User: My target is a DUF488 family protein: MDRVLRMKRVYDPPAGDDGHRVLVDRLWPRGLAKEAARVDEWPKEVTPSTELRKWYHEDPDGRRDEFTRRYLHELDGPDQQAGLARLWAALGRGPVTLLTSAKDVAHSHVPVLVSVLEGKPGSGGHGGRPHGGGPKS
My starting antibody Fv is: VH: EVQLQQSGPELVKPGASVKISCKTSGYTFTNYFMYWVKQSLGKSLEWIGGNLPVTGKTTYKQFFKGKATLTVDKSSSTAYMELRSLTSEDSAVYYCARTRLSLAGVASFWGQGTSVTVSS VL: DIVMTQSQKFMSTSVGDRVSVTCKSSQNNDYRLAWYQQKPGQSPKALIYSASTRFSGVPDHFTGSGSGTDFTLTISNVQSADLAEYFCQQGNLFMVTFGGGTKLEIK

Computed backbone of the complex, before any changes:
């Protein structure tokens, strides 16, 4: 059975084929009522720590690779693994849509989380990094 | 303490089947991917496939499809691998190993290994 | 399928030396590369993940480096306890591949 996993802004309207709608932000989206959002699950434990998120926002273009490495390390904890396992179970039952309030989803944490759920942690998502990668990028 | 305890050595005839168990303790069985590895004498480690117990879904390396069947029993926190139609090429030590979803299949916890010897 | 190649099957060394074990991937592997140590009669022991990150309790004379397709495990100041076989592994949860191994021995 092929797994269907999508990324979407939480402010975009819910679609019938979204399946299980999962908010993957640490904070609730500003200006959005819970009944309007149609969020089925809010696993805060799989989101980056507040410290890591703040650090990343100081220089997103320069810090993407190190952010990815640090976020993957945070996901190694028991609570995070339990959250990931629940997302895995949801993927086994049908489509899953990961939701974020980030304006630029491709440069958010969500592509890293998608890469984990696809079994290739740290693989490039749609956010892509400059060609010629490596630590100096 | 995380432990993976495998069943004992097997001596079997060609054409038979064998089922190896991997009993786990010290962690939440359903939350971690379990995989199996073959190591023939003088050869490298060969990944057979894996199972995420919470879903029961299995993934096999193509070579081992039809040779190996991976199952789990959630109530006993035990993973199983059945090898069928055994030949001398199947003689090896077989390991179960636990990995984390965030570590790309890297396993820091391994069973002690189960020796399977196929003799004519 | 991805192929992981360790071109040196055997390496001889002396206590106190510095040795480098190499691993090449047939495809770009980013940083998803691990190193294992296996002593005779024992299960593999994970040393390094993400190309260069040591697992807790692994001595710092084991150093991992590289990215993409070319990776190296460096063992500085080799000790008798380091005599083992070393395997690389590429990181894909659904398709794990090991290198052929490099046996380190004392001359």
């Amino acid at each position: 059975m092929d797994r269907v996993l999508r990324m979407k802004r939480v402010y975009d309207p819910p679609a019938g084929d979204d399946g299980h709608r999962v908010l993957v932000d640490r904070l609730w989206p500003r200006g959005l009522a819970k009944e309007a959002a149609r969020v089925d699950e809010w696993p805060k434990e799989v989101t980056p720590s507040t410290e890591l998120r703040k650090w990343y926002h100081e220089d997103p273009d320069g810090r993407r690779d190190e952010f990815t490495r640090r976020y993957l390390h945070e996901l190694d904890g028991p609570d995070q693994q339990a959250g990931l396992a629940r997302l895995w179970a949801a993927l086994g039952r049908g489509p899953v849509t990961l939701l974020t309030s980030a304006k630029d989803v491709a440069h958010s944490h969500v592509p890293v989380l998608v890469s984990v759920l696809e079994g290739k942690p740290g693989s490039g998502g749609h956010g892509g990094r400059p060609h010629g990668g490596g630590p100096k990028s | 303490e995380v432990q993976l305890q495998q069943s004992g050595p097997e001596l079997v005839k060609p054409g038979a089947s064998v089922k190896i168990s991997c009993k786990t303790s010290g962690y939440t069985f359903t939350n971690y991917f379990m995989y199996w590895v073959k190591q023939s004498l003088g050869k490298s480690l060969e990944w057979i496939g894996g199972n995420l117990p919470v879903t029961g879904k299995t993934t096999y390396k193509q070579f081992f499809k039809g040779k190996a069947t991976l199952t789990v029993d959630k109530s006993s926190s035990t993973a199983y691998m059945e090898l069928r139609s055994l030949t001398s090429e199947d003689s090896a030590v077989y390991y179960c190993a636990r990995t984390r979803l965030s570590l790309a299949g890297v396993a820091s916890f391994w069973g002690q290994g189960t020796s399977v010897t196929v003799s004519s | 399928d991805i192929v992981m190649t360790q071109s040196q099957k055997f390496m001889s060394t002396s206590v106190g030396d510095r040795v480098s074990v190499t691993c090449k991937s047939s495809q770009n592997n980013d940083y998803r590369l691990a190193w294992y140590q296996q002593k005779p009669g024992q299960s593999p022991k994970a040393l390094i993940y993400s190309a260069s990150t040591r697992f807790s309790g692994v001595p710092d004379h084991f150093t991992g480096s590289g990215s993409g397709t070319d990776f190296t495990l460096t063992i500085s100041n080799v000790q008798s306890a380091d005599l083992a076989e070393y395997f690389c592994q590429q990181g894909n949860l659904f398709m794990v591949t090991f290198g052929g191994g490099t046996k380190l021995e004392i001359k």
Where do they meet?

Model: The heavy chain covers a helical surface running from target Asp76 to Ala89, while the light chain meets target Trp88 and the loop at Gly119 and Lys120. Numbering is sequential along each chain, and antibody residues are always marked heavy or light. Every structure and outcome here is computed, not measured.

User: Would it bind better or worse after heavy Leu103Gln and light Arg32Tyr?

Model: Neither, the prediction is similar. In CDR-H3, heavy 103 loses its faint touch on target Pro121. In CDR-L1, light 32 trades packing against Lys120 for backbone hydrogen bonds to Lys120, Pro121 and Ser123. The starting design remains the current lead.

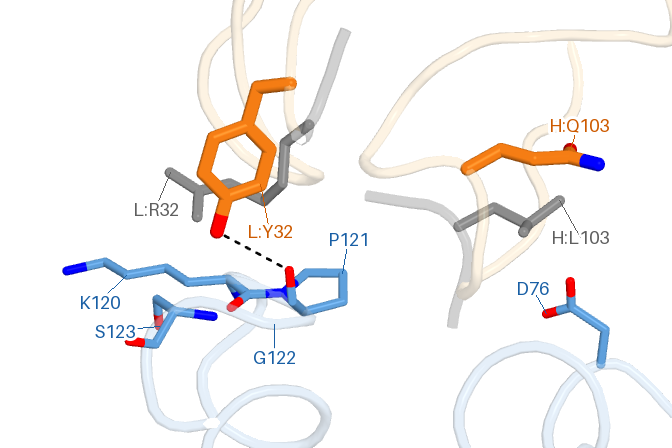
Light Arg32Tyr and heavy Leu103Gln with target Asp76 and Lys120 to Ser123, showing old side chains gray, new ones orange and target residues blue. The close-ups each come from a single predicted structure, whose polar contacts are dashed; only those that persist from model to model count as bonds in the text.

User: True or false: with heavy Leu103Gln and light Tyr31Phe, it no longer binds as well.

Model: False, predicted binding improves, making this the current lead. Heavy Gln103 now hydrogen-bonds to target Asp76. Light 31, previously without a lasting contact, sheds its hydroxyl and rests against Arg69. Either swap could contribute.

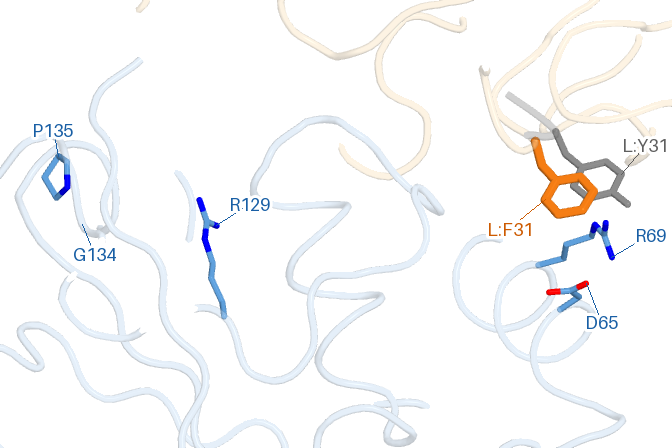
Light Tyr31Phe with target Asp65 and Arg69.

User: What consequence does heavy Gln103Asp have?

Model: Predicted binding strengthens, and this becomes the current lead. The hydrogen bond to target Asp76 gives way to a close approach of like charges, normally unfavorable. Heavy Val54 gains contact with Ala85, but the contacts don't really explain the improvement.

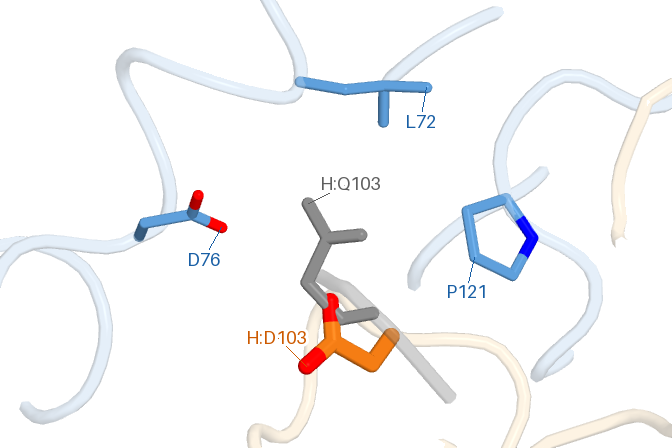
Heavy Gln103Asp with target Leu72, Asp76 and Pro121.

User: Do light Asn28Gln and Leu93Ile undermine the current lead?

Model: Yes, severely, in the prediction. Light 28 goes from no regular contact to grazing target Gly128 and Arg129. In CDR-L3, light 93 keeps Trp88 but loses its packing and backbone hydrogen bond with Gly119. Isoleucine branches nearer the backbone, which may spoil that fit, though the swaps aren't separated.

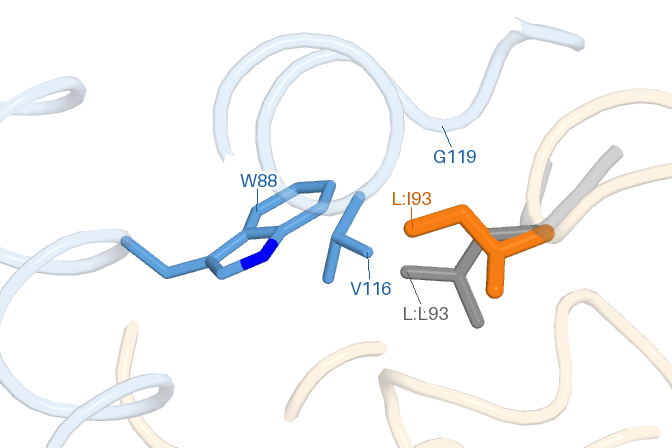
Light Leu93Ile with target Trp88, Val116 and Gly119.

User: True or false: heavy Val54Leu changes binding very little.

Model: True, as modelled, so the current lead stays. Both side chains touch target Ala85 from CDR-H2. The pose shifts, bringing heavy Thr55 against Ala89 but breaking light Tyr49's hydrogen bond to His73.

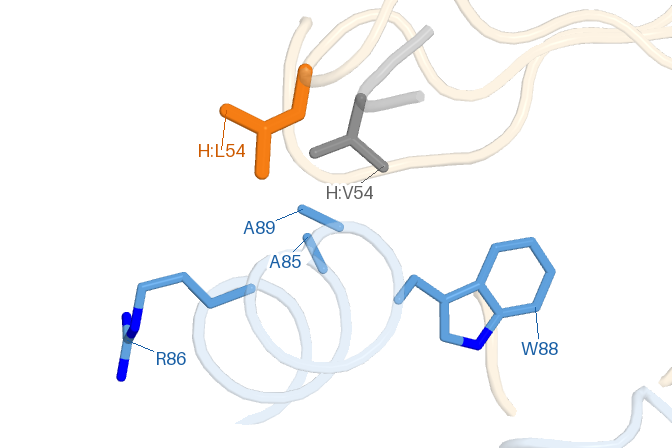
Heavy Val54Leu with target Ala85, Arg86, Trp88 and Ala89.

User: Better or worse after heavy Leu101Ala and light Phe31Leu?

Model: Far worse, by prediction. Heavy Leu101 covers target Leu84, Ala85 and Trp88 and makes a backbone hydrogen bond with Gln81; alanine keeps only Trp88. Light 31 lets go of Leu72 and Gly122, and the pose moves. Both swaps remove hydrophobic surface, a plausible cause.

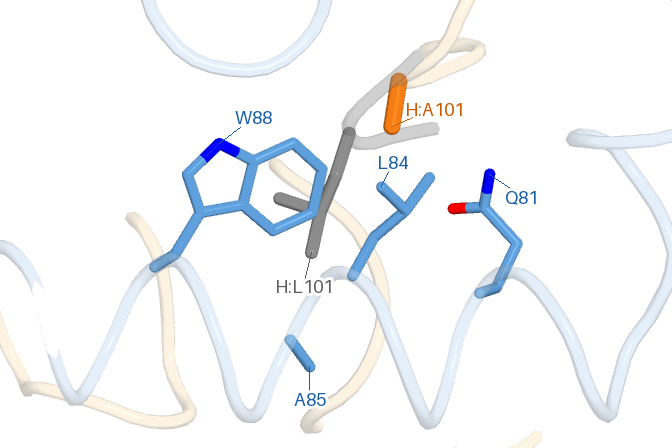
Heavy Leu101Ala with target Gln81, Leu84, Ala85 and Trp88.

User: True or false: with heavy Ala104Trp, it falls behind the current lead.

Model: False, it should bind about as well. Alanine touches only target Pro121, whereas tryptophan also reaches Leu72, Ser115, Gly119 and Lys120. However, heavy Ser102 loses its hydrogen bond to Asp76, perhaps offsetting the gain. The current lead stands.

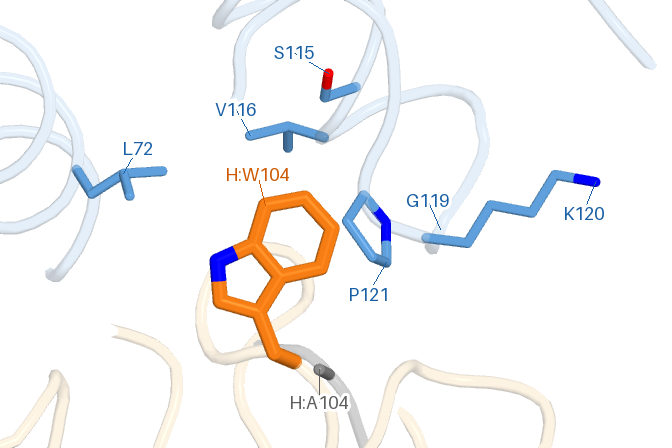
Heavy Ala104Trp with target Leu72, Ser115 and Gly119 to Pro121.

User: What does heavy Ser102Tyr do to binding?

Model: Predicted binding becomes much weaker. Serine hydrogen-bonds to target Asp76 and Gln81. Tyrosine instead lies against Leu72, His73 and Asp76, and heavy Arg100 loses its packing with Asp76 and Gln81. The ring seems too bulky for this polar spot.

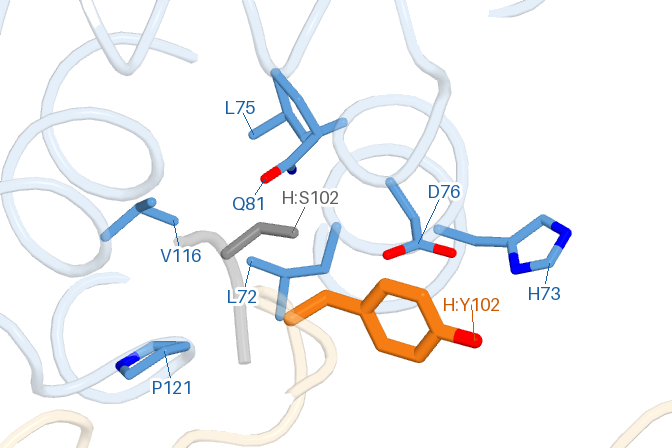
Heavy Ser102Tyr with target Leu72, His73, Asp76 and Gln81.

User: Do light Arg32Tyr and Phe94Asn undermine what already works?

Model: Yes, modelled binding weakens. Light Tyr32 again hydrogen-bonds to the backbone of target Lys120 and Pro121. Light 94 exchanges packing against Met1 and Trp88 for a hydrogen bond to Glu118's backbone, and light Leu93 also leaves Trp88. Lost hydrophobic contact may be responsible, but neither swap is isolated.

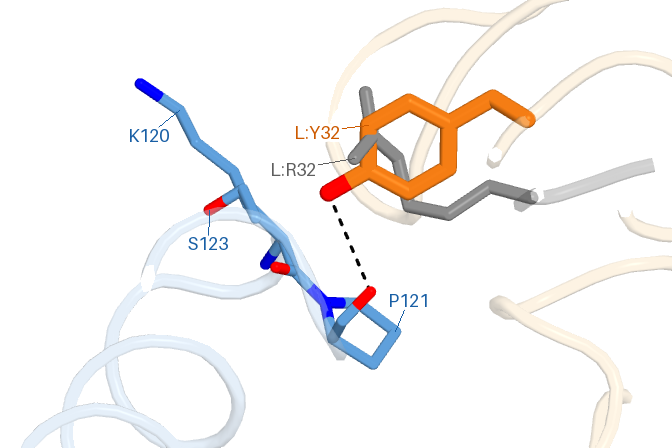
Light Arg32Tyr with target Lys120, Pro121 and Ser123.

User: True or false: heavy Leu52Phe with light Phe31Tyr makes little difference.

Model: False, predicted binding deteriorates. Heavy 52, in CDR-H2, meets target Trp88 either way, while light 31 loses Leu72 and Gly122. The restored hydroxyl may suit that nonpolar contact poorly, though the larger heavy residue could also matter.

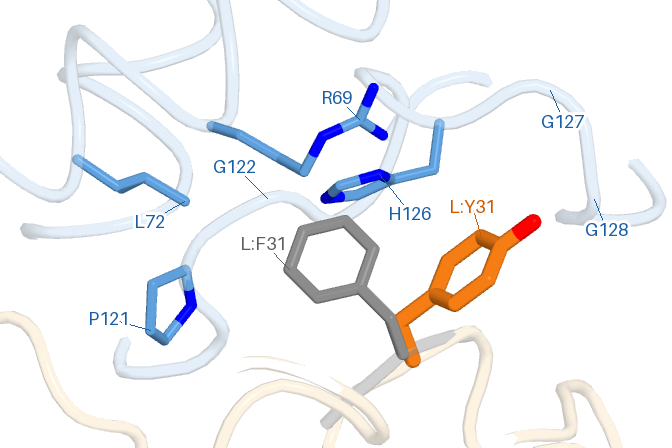
Light Phe31Tyr with target Arg69, Leu72 and Gly122.

User: Would heavy Ser102Phe and light Arg32Trp make it better or worse?

Model: Much worse, according to the prediction, which finds no reliable binding arrangement, so new contacts can't be read. Phenylalanine cannot replace serine's hydrogen bonds to target Asp76 and Gln81, echoing tyrosine there, but replacing the arginine beside Lys120 may contribute too.

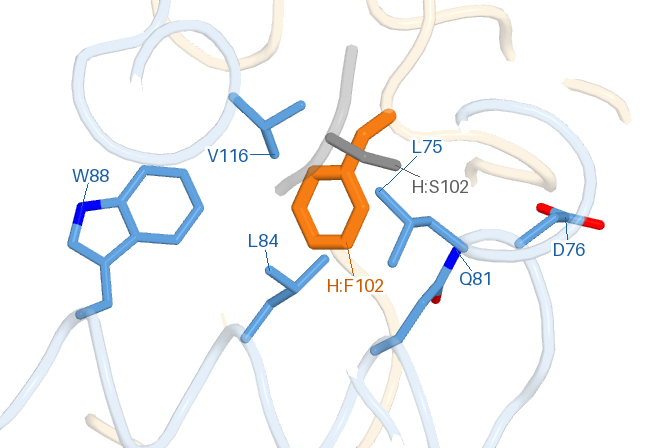
Heavy Ser102Phe with target Leu75, Asp76 and Gln81.

User: True or false: with heavy Ala104Ile, it no longer matches the current lead.

Model: False, it is predicted to bind better and becomes the current lead. The contact moves from target Pro121 to Gly119, and heavy Asp103 no longer crowds Asp76. Light Leu93 gains Met1, while light Phe94 trades Trp88 for Lys120. A medium-sized hydrophobe may fit this loop better than alanine or tryptophan.

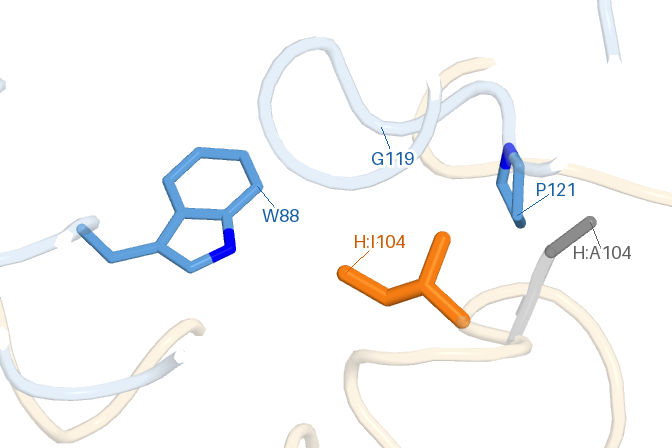
Heavy Ala104Ile with target Trp88, Gly119 and Pro121.

User: What follows from heavy Leu101Phe and light Phe94His?

Model: Expected binding drops sharply. Heavy 101 keeps its contacts and adds target Trp88, but light 94 leaves Lys120 and only brushes Gly119. The pose shifts, and heavy Ile104 loses Gly119. Either extra bulk or the more polar histidine could be responsible.

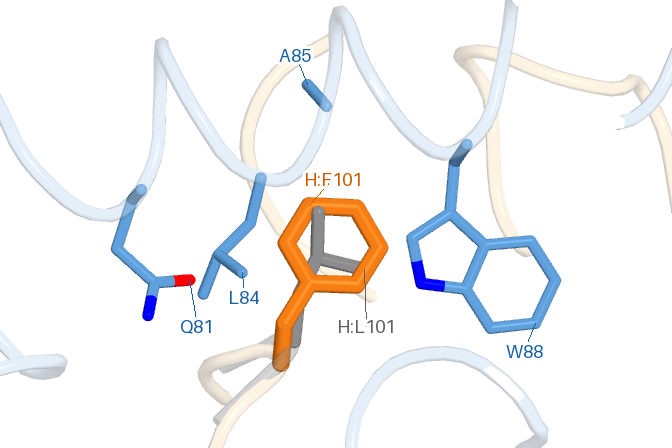
Heavy Leu101Phe with target Gln81, Leu84, Ala85 and Trp88.

User: Does light Leu93Arg undermine the current lead?

Model: Yes, predicted binding is far weaker. Arginine keeps target Trp88 and the Gly119 backbone bond, but loses Met1 and brings positive charge near Arg3. Repulsion plausibly unsettles the interface, where heavy Ser102 and light Tyr49 lose hydrogen bonds to Gln81 and Asp76, respectively.

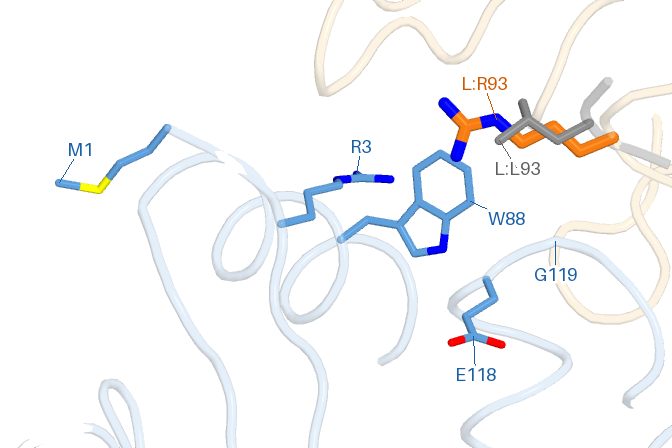
Light Leu93Arg with target Met1, Arg3, Trp88 and Gly119.

User: True or false: heavy Ser102Asn leaves binding much the same.

Model: True, in the model, so the current lead stays. Asparagine preserves serine's contact with target Leu75 and hydrogen bonds to Asp76 and Gln81, adding another to Leu72's backbone. Being small and polar is apparently what counts.

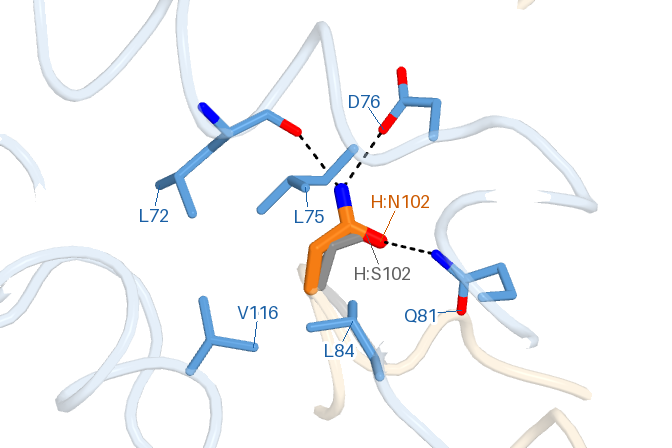
Heavy Ser102Asn with target Leu72, Leu75, Asp76 and Gln81.

User: Better or worse after heavy Asn31Ala and Asp103Glu?

Model: Far worse, the prediction says. In CDR-H1, asparagine lies against target Gln81, Ala82 and Ala85, whereas alanine merely skims Gln81. Heavy 103 loses its slight touch on Pro121. The pose shifts and heavy Leu101 loses its Gln81 bond, with neither swap clearly to blame.

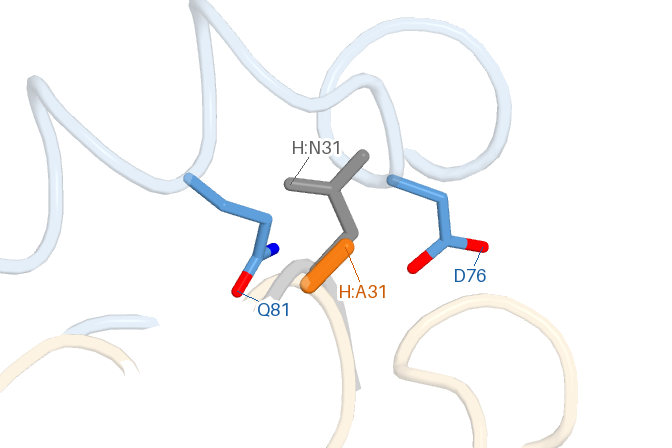
Heavy Asn31Ala with target Asp76 and Gln81, the old binder overlaid on the new pose.

User: Which design is best overall, and what does this target want?

Model: The best carries heavy Leu103Asp, heavy Ala104Ile and light Tyr31Phe, and is predicted to bind far better than the start, with a confidently modelled interface: VH: EVQLQQSGPELVKPGASVKISCKTSGYTFTNYFMYWVKQSLGKSLEWIGGNLPVTGKTTYKQFFKGKATLTVDKSSSTAYMELRSLTSEDSAVYYCARTRLSDIGVASFWGQGTSVTVSS VL: DIVMTQSQKFMSTSVGDRVSVTCKSSQNNDFRLAWYQQKPGQSPKALIYSASTRFSGVPDHFTGSGSGTDFTLTISNVQSADLAEYFCQQGNLFMVTFGGGTKLEIK

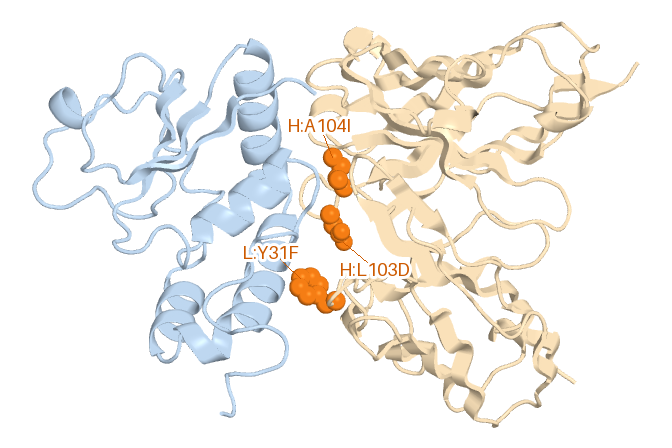
The final complex, target pale blue and binder pale orange, with side chains that differ from the start as orange spheres.

The predictions favor a polar center with hydrophobic flanks. Heavy Arg100 forms a salt bridge with target Asp76, light Tyr49 hydrogen-bonds to His73 and Asp76, and heavy 102 suits serine or asparagine bridging Asp76 and Gln81. Around them, they favor heavy Ile104 against Gly119 and light Leu93 against Met1, Trp88 and Gly119. Aspartate is preferred to glutamine at heavy 103, for unclear reasons.

Paired swaps suggest, less firmly, keeping heavy Leu101 over target Leu84 and Ala85, heavy Asn31 along that helix, light Phe31 by Arg69 and Leu72, and light Phe94 by Lys120. The predictions argue against rings at heavy 102, positive charge near target Arg3, and added contacts that cost the hydrogen bonds to Asp76 and Gln81.